The starting design is a nanobody modelled against the strands and neighbouring loops of a DUF192 domain-containing protein from Moorellaceae.

Target sequence: MVLWNLTKQVVLAHQVRLACTFKERFKGWMGKQKLEDGEALLLYPCKGIHTWFLRFPLDILFLSKEGKVLLALKNFPPFRFSPWVLSSQAVVELPAGRILATNTSVGDKLVLYGREKSHDL

Starting nanobody: DVQLVESGGGLVQPGGSLRLSCAASGFAIIDHPMGWFRQAPGKEREFIGAIAARIDRTFYAVSEKGRFTISRDNSKNTLYLQMNSLRPEDTAVYYCAAFWREPDELINVTYWGQGTLVTVSS

A model of the two together, with the target as the first chain:
Amino acid sequence: MVLWNLTKQVVLAHQVRLACTFKERFKGWMGKQKLEDGEALLLYPCKGIHTWFLRFPLDILFLSKEGKVLLALKNFPPFRFSPWVLSSQAVVELPAGRILATNTSVGDKLVLYGREKSHDL
Amino acid sequence: DVQLVESGGGLVQPGGSLRLSCAASGFAIIDHPMGWFRQAPGKEREFIGAIAARIDRTFYAVSEKGRFTISRDNSKNTLYLQMNSLRPEDTAVYYCAAFWREPDELINVTYWGQGTLVTVSS
């Protein structure tokens, strides 16, 4: 799946995993030592995350249902709980530095492409 | 009906070049981001690169190292993938993709072509 920032006209990630179940959201990046270039995790539904089992910082984007960036956390450390964002419907976890590299800002519009036409979301 | 038809695949020798075409119908390719993917036997579908809607802004997976070039001809409603310096590891089915934007939706669908086989072997 490919995550686009439509406002900045840039690909944020092109190896995106969608985590929709409790098991997928809980598993997250468990056991990884680093994120590879182009990797991301999109948690849906999601209003907040934790980094308890991580060994590396993350860039984190909180998104509305429509894909608007509500909050951007750069270089969020391991062993923390994020803010709880009531209006958030999804959270994107990216390699640290990705938000800065793409100039992604609050208010930007993101989209995730990759669902087959025959599947509802 | 949205259709994507890939062509131009075939057998090439290592170090060779090949240009793939993706003829689109049922929509104008200028209005949607477009992309190329490939799937080698026994592997997951892999992103190669994409081109933005309306502008000639392209993006490539880091692993491609400038061997592949995406372009489009809006008058022919056709997307292209130029592949150079081909290796046996490039053997795969190559898919054209249309990233279908739904207004005000975070998660959107992708339309796929049927694919064209590229075989790189000596």
């Amino acid at each position: 799946m490919v995550l686009w920032n439509l406002t900045k006209q840039v690909v944020l990630a092109h190896q995106v995993r969608l985590a929709c179940t409790f098991k997928e959201r809980f598993k997250g990046w468990m056991g990884k030592q680093k994120l590879e270039d182009g990797e991301a995790l999109l948690l849906y539904p999601c209003k907040g995350i934790h980094t308890w089992f991580l060994r590396f910082p993350l860039d984190i984007l909180f998104l509305s249902k429509e894909g608007k960036v509500l909050l951007a956390l750069k270089n969020f450390p391991p062993f923390r709980f994020s803010p709880w964002v009531l209006s958030s419907q999804a959270v994107v976890e990216l390699p640290a530095g990705r938000i800065l590299a793409t100039n992604t800002s609050v208010g930007d519009k993101l989209v995730l492409y990759g669902r087959e036409k025959s599947h509802d979301l | 009906d949205v259709q994507l038809v890939e062509s131009g695949g075939g057998l090439v020798q290592p170090g060779g070049s090949l240009r793939l075409s993706c003829a689109a119908s049922g929509f104008a390719i200028i209005d949607h981001p477009m992309g190329w993917f490939r799937q080698a036997p026994g592997k997951e579908r892999e992103f190669i690169g994409a081109i933005a809607a309306r502008i000639d802004r392209t993006f490539y997976a880091v692993s491609e190292k400038g061997r592949f070039t995406i372009s489009r001809d809006n008058s022919k409603n056709t997307l292209y993938l130029q592949m150079n310096s081909l290796r046996p590891e490039d053997t795969a089915v190559y898919y054209c993709a249309a990233f279908w934007r739904e207004p005000d939706e975070l998660i959107n669908v992708t339309y796929w072509g049927q694919g064209t086989l590229v075989t790189v072997s000596s």

Numbering runs sequentially along each chain, without an antibody scheme. All structures, and all verdicts on whether a change helps binding, are computed rather than measured.

The binder's Pro33, Ala50, Ala52, Phe59 and Phe99 surround target Trp4, while framework Phe37 and Phe47 cover target Val2. CDR3 follows the target's C-terminal stretch, where binder Leu106, Asn108 and Thr110 make backbone hydrogen bonds.

Phenylalanine in place of Leu106 ranks about level with the start and is not kept. This CDR3 leucine rests against target Leu63 and Gly67. The ring keeps those contacts and the backbone bond to target Leu112, and reaches further target residues, including Leu42 and Leu110. A larger hydrophobic group seems to fit without adding any benefit.

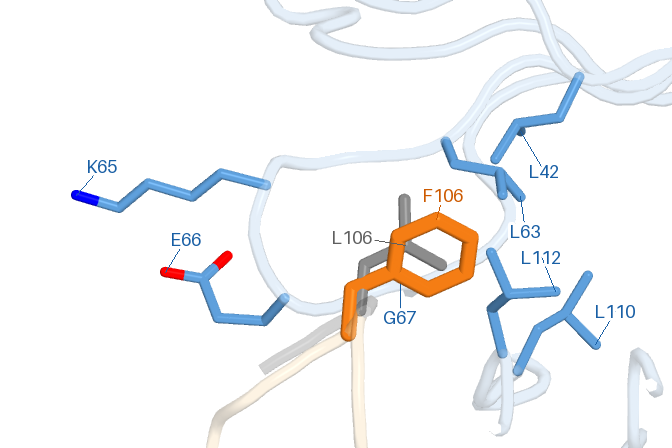
Phenylalanine (orange) in place of Leu106 (gray), with target residues including Leu42, Leu63 and Leu112 in blue. The close-ups each come from a single predicted structure, whose polar contacts are dashed; the description keeps to bonds found in a majority of the models.

Isoleucine in place of Asn108 is predicted to destabilize the complex. The asparagine, in CDR3, pairs its backbone with target Leu112 and Gly114 and lies against target Tyr113. The variant cannot be placed reliably, so its contacts are unknown. A side chain branched close to the backbone may disturb that pairing.

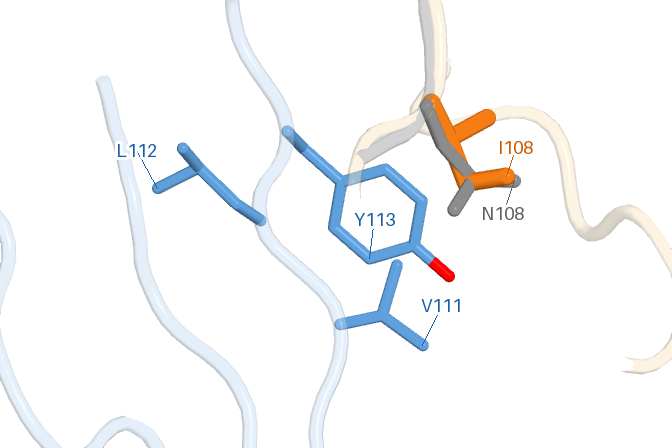
Isoleucine in place of Asn108, beside target Val111, Leu112 and Tyr113.

Threonine in place of Glu105 leaves predicted binding essentially unchanged, and the start remains the best design so far. Either residue at this CDR3 position only grazes target Glu66 and Val111, which suggests that the negative charge matters little.

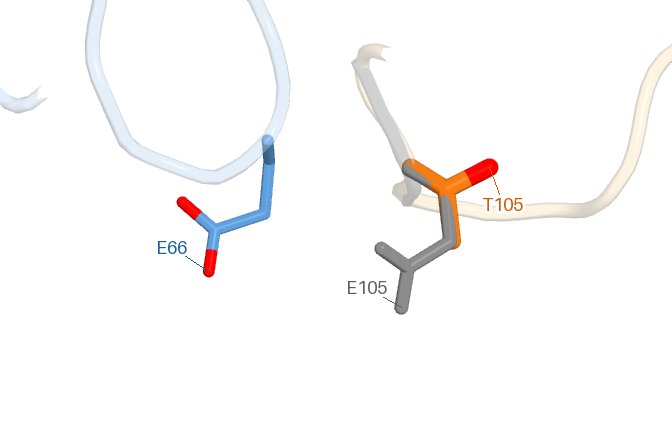
Threonine in place of Glu105, near target Glu66.

Aspartate in place of Val109 is predicted to boost binding and is carried forward. The CDR3 valine sits against target Arg115 and Lys117, both positively charged. Aspartate forms a salt bridge with that lysine, so matching the local charge is a plausible reason for the gain. Elsewhere, binder Ala53 gains a backbone hydrogen bond to target Gln9, while binder Asp104 loses its salt bridge to target Lys109.

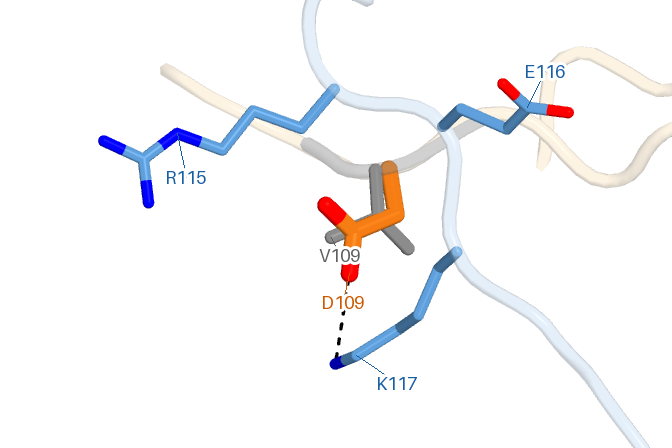
Aspartate in place of Val109, with target Arg115, Glu116 and Lys117.

Isoleucine in place of Trp100 scores above the Asp109 design, and the best design so far now carries both replacements. Old and new side chains at this CDR3 position merely brush target Tyr113, so direct contact does not explain the result. Binder Arg57 gains a hydrogen bond to the backbone of target Gln9 and binder Tyr111 meets target Lys117, while binder Ile55 eases off that glutamine. The smaller residue may let the loops settle differently.

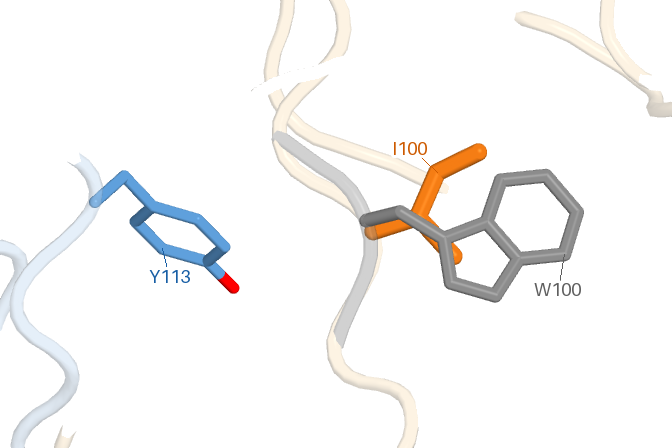
Isoleucine in place of Trp100, near target Tyr113.

Serine in place of Arg101 makes no real difference to the ranking and is set aside. The CDR3 arginine touches target Leu6 and Val111 and hydrogen-bonds to the backbone of target Glu66, but lies near the like charge of target Lys109. Serine retains only the valine contact. Relief from repulsion may offset the lost interactions.

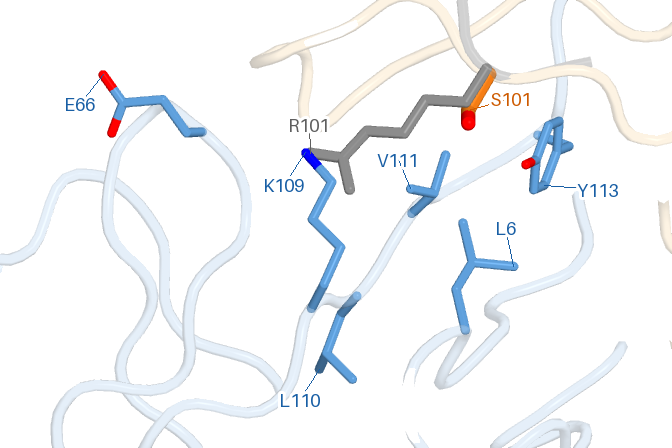
Serine in place of Arg101, with target Leu6, Glu66, Lys109 and Val111.

Phenylalanine in place of Ile100 ranks worse than the best design so far. Contact with target Tyr113 stays marginal, but binder Ala52 and Ala53 let go of target Gln9, and binder Phe99 leaves target Val2, although new contacts form at target Gly114. With both tryptophan and phenylalanine below isoleucine, an aromatic ring here appears to hinder the fit indirectly.

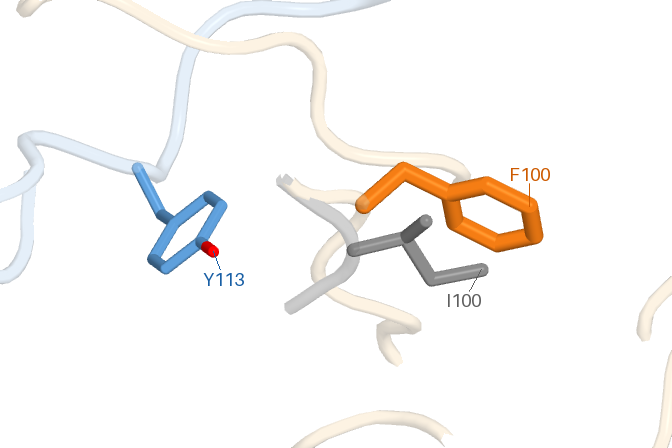
Phenylalanine in place of Ile100, near target Tyr113.

Aspartate in place of Arg101 scores on a par with the best design so far, so arginine stays. Reversing the charge creates a salt bridge with target Lys109 and preserves contact with target Leu6, but gives up the interactions with target Val111 and Glu66. As with serine, gains and losses may cancel.

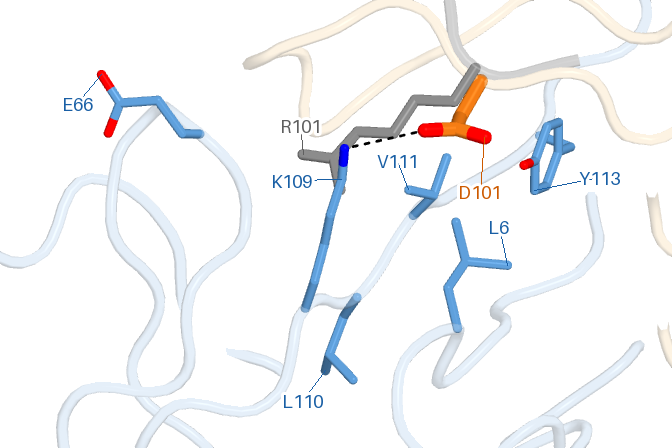
Aspartate in place of Arg101, with target Leu6, Glu66, Lys109 and Val111.

With methionine in place of Ala50, predicted binding is weaker. This CDR2 alanine lies against target Trp4. Methionine keeps that contact and extends to target Val11, but binder Phe99 loses both Val2 and Trp4 of the target. The longer chain probably crowds the cluster, and new contacts elsewhere, including a salt bridge from binder Arg45 to target Glu116, do not compensate.

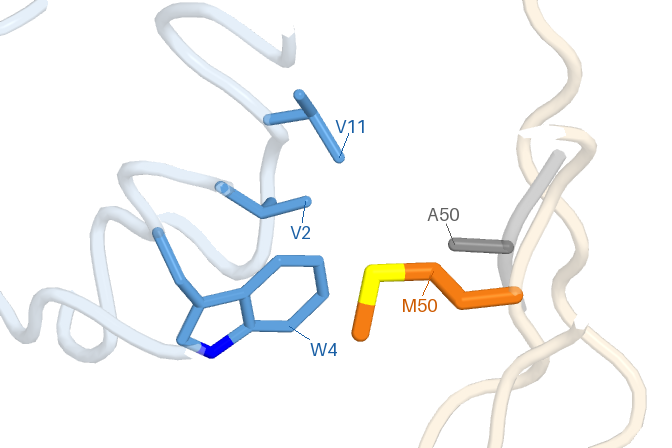
Methionine in place of Ala50, beside target Val2, Trp4 and Val11.

Methionine in place of Thr110 ranks about the same and is not adopted. The CDR3 threonine makes hydrogen bonds to the target backbone at Gly114 and Lys117, whereas methionine leans on target Tyr113 and Gly114. Exchanging polar bonds for nonpolar contact looks like an even trade here.

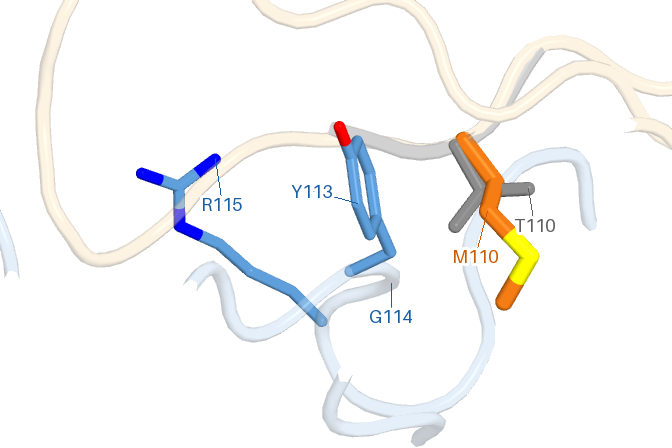
Methionine in place of Thr110, with target Tyr113, Gly114 and Arg115.

Serine in place of Leu106 scores far below the best design so far. In that design the leucine nestles among target Leu42, Leu63 and Gly67, its backbone bonded to target Lys65 and Leu112. No dependable binding arrangement emerges with serine. Since phenylalanine is tolerated in the starting design, the likely need is for hydrophobic bulk, which a small polar residue cannot supply.

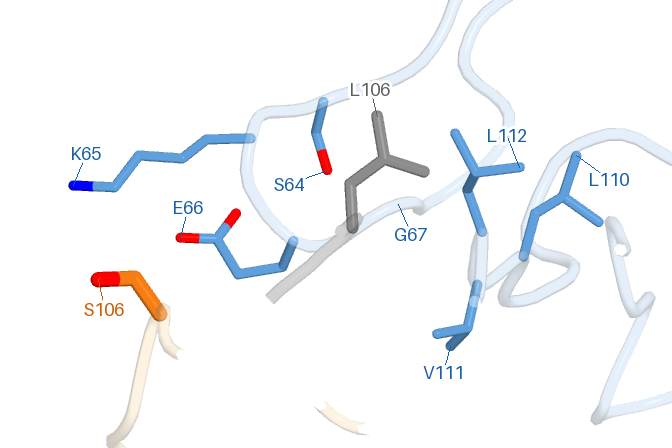
Serine in place of Leu106, overlaid on the earlier design's pose, with target Lys65, Gly67 and Leu112.

Phenylalanine in place of Asn108 is predicted to diminish binding. The backbone bonds to target Leu112 and Gly114 survive, as does contact with target Tyr113, but contact with target Val111 is lost. Isoleucine also fares worse here, so the site seems to prefer compact, polar asparagine to hydrophobic residues, even when the backbone pairing holds.

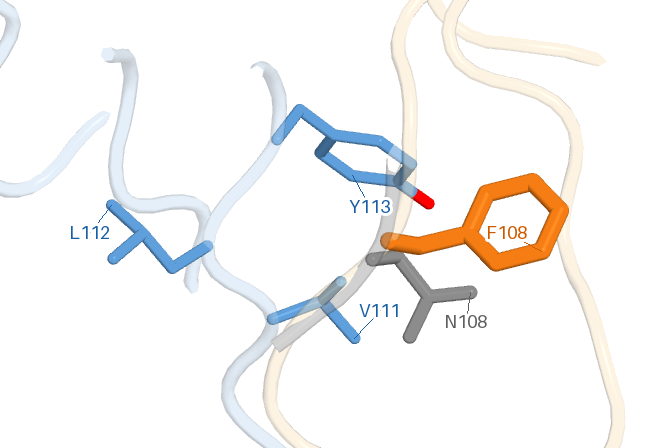
Phenylalanine in place of Asn108, beside target Val111, Leu112 and Tyr113.

Glutamine in place of Ala53 leaves predicted binding much as it is, and alanine is retained. Both residues at this CDR2 position hydrogen-bond to target Gln9 through their backbone, which may be why the side chain matters little.

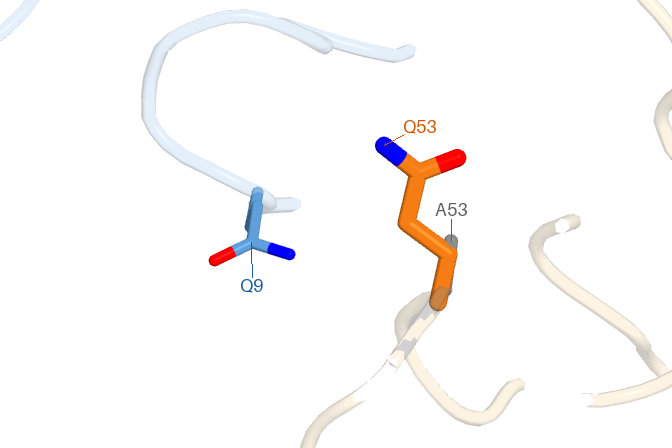
Glutamine in place of Ala53, near target Gln9.

Threonine in place of Ile55 scores about level with the best design so far and is not kept. The CDR2 isoleucine only skims target Gln9, and threonine makes no lasting contact. Binder Arg57 loses its hydrogen bonds to the target backbone at Lys8 and Gln9 without evident cost, suggesting that this edge of the interface is forgiving.

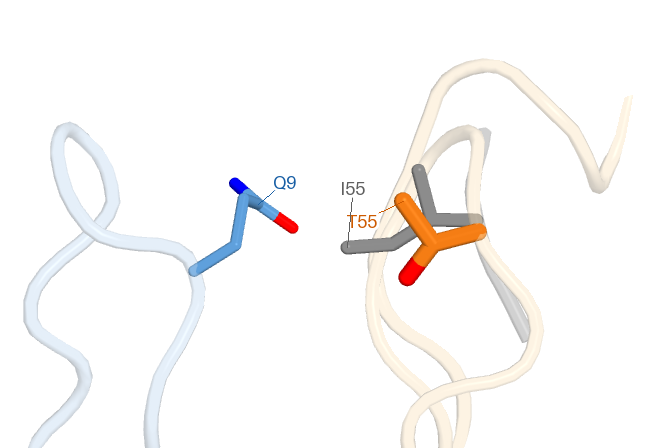
Threonine in place of Ile55, near target Gln9.

Tyrosine in place of Pro33 is predicted to destabilize the complex greatly. The CDR1 proline sits against target Trp4, and tyrosine touches both that residue and target Leu6. Meanwhile, binder Ala52 loses contact with target Gln9, and binder Leu106 loses its backbone bond to target Lys65. These shifts hardly explain so large a drop; proline's compact, rigid ring may be needed to shape the site around the tryptophan.

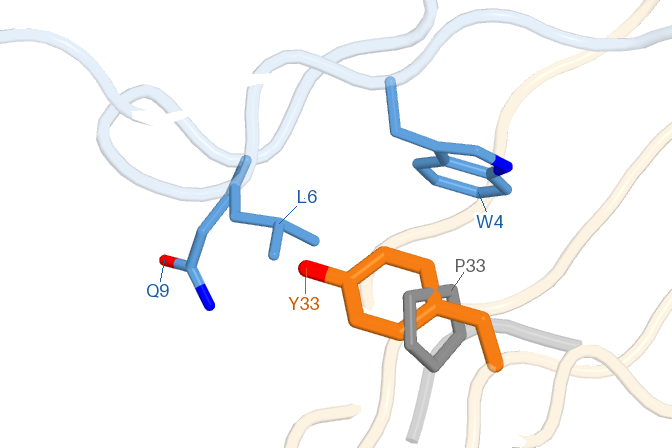
Tyrosine in place of Pro33, with target Trp4, Leu6 and Gln9.

Arginine in place of Glu105 has no clear effect on predicted binding, and glutamate stays. Each makes only glancing contact with target Lys65, Glu66 and Val111. Negative, neutral and positive residues all behave alike here, as expected of a peripheral position.

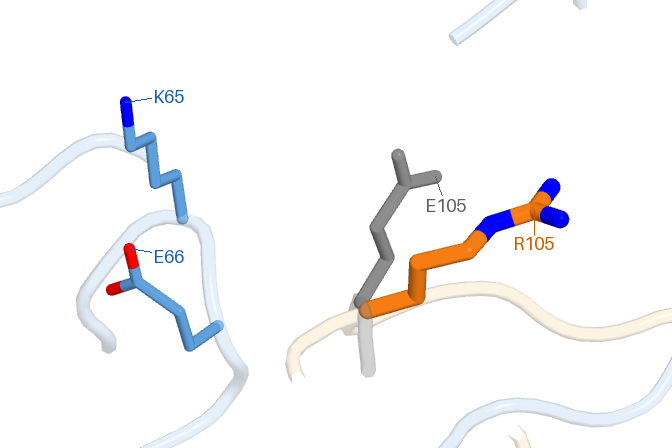
Arginine in place of Glu105, near target Lys65 and Glu66.

The best design overall has aspartate in place of Val109 and isoleucine in place of Trp100. It ranks far better than the start, and its interface is predicted with moderate confidence. In its model, binder Asp104 again pairs with target Lys109, while binder Asp109 lies against target Glu116 and Lys117 without the earlier salt bridge, so that particular bond is uncertain.

Final nanobody: DVQLVESGGGLVQPGGSLRLSCAASGFAIIDHPMGWFRQAPGKEREFIGAIAARIDRTFYAVSEKGRFTISRDNSKNTLYLQMNSLRPEDTAVYYCAAFIREPDELINDTYWGQGTLVTVSS

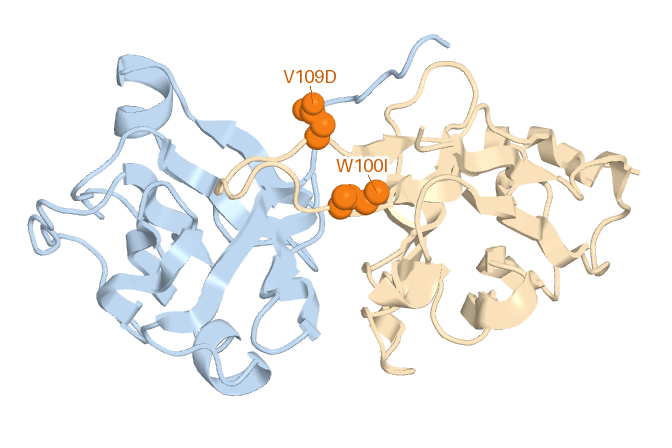
The final complex, with the target pale blue, the binder pale orange, and the side chains of binder Ile100 and Asp109 as orange spheres.

The predictions favor a binder that holds two regions of this target. One is the hydrophobic surface around target Val2 and Trp4, covered by the binder's phenylalanines at 37, 47, 59 and 99 and its compact Pro33, Ala50 and Ala52. The other runs from target Leu112 to Lys117, where CDR3 pairs backbone to backbone. There the binder does best with a sizeable hydrophobic residue at 106, asparagine at 108, and aspartate at 109 near the target's positive charges, along with isoleucine at 100.

Binder positions 53, 55, 101, 105 and 110 accept the replacements tried without improving. The changes to avoid are added bulk at 33 or 50, an aromatic ring at 100, a small polar residue at 106, and a large hydrophobic one at 108.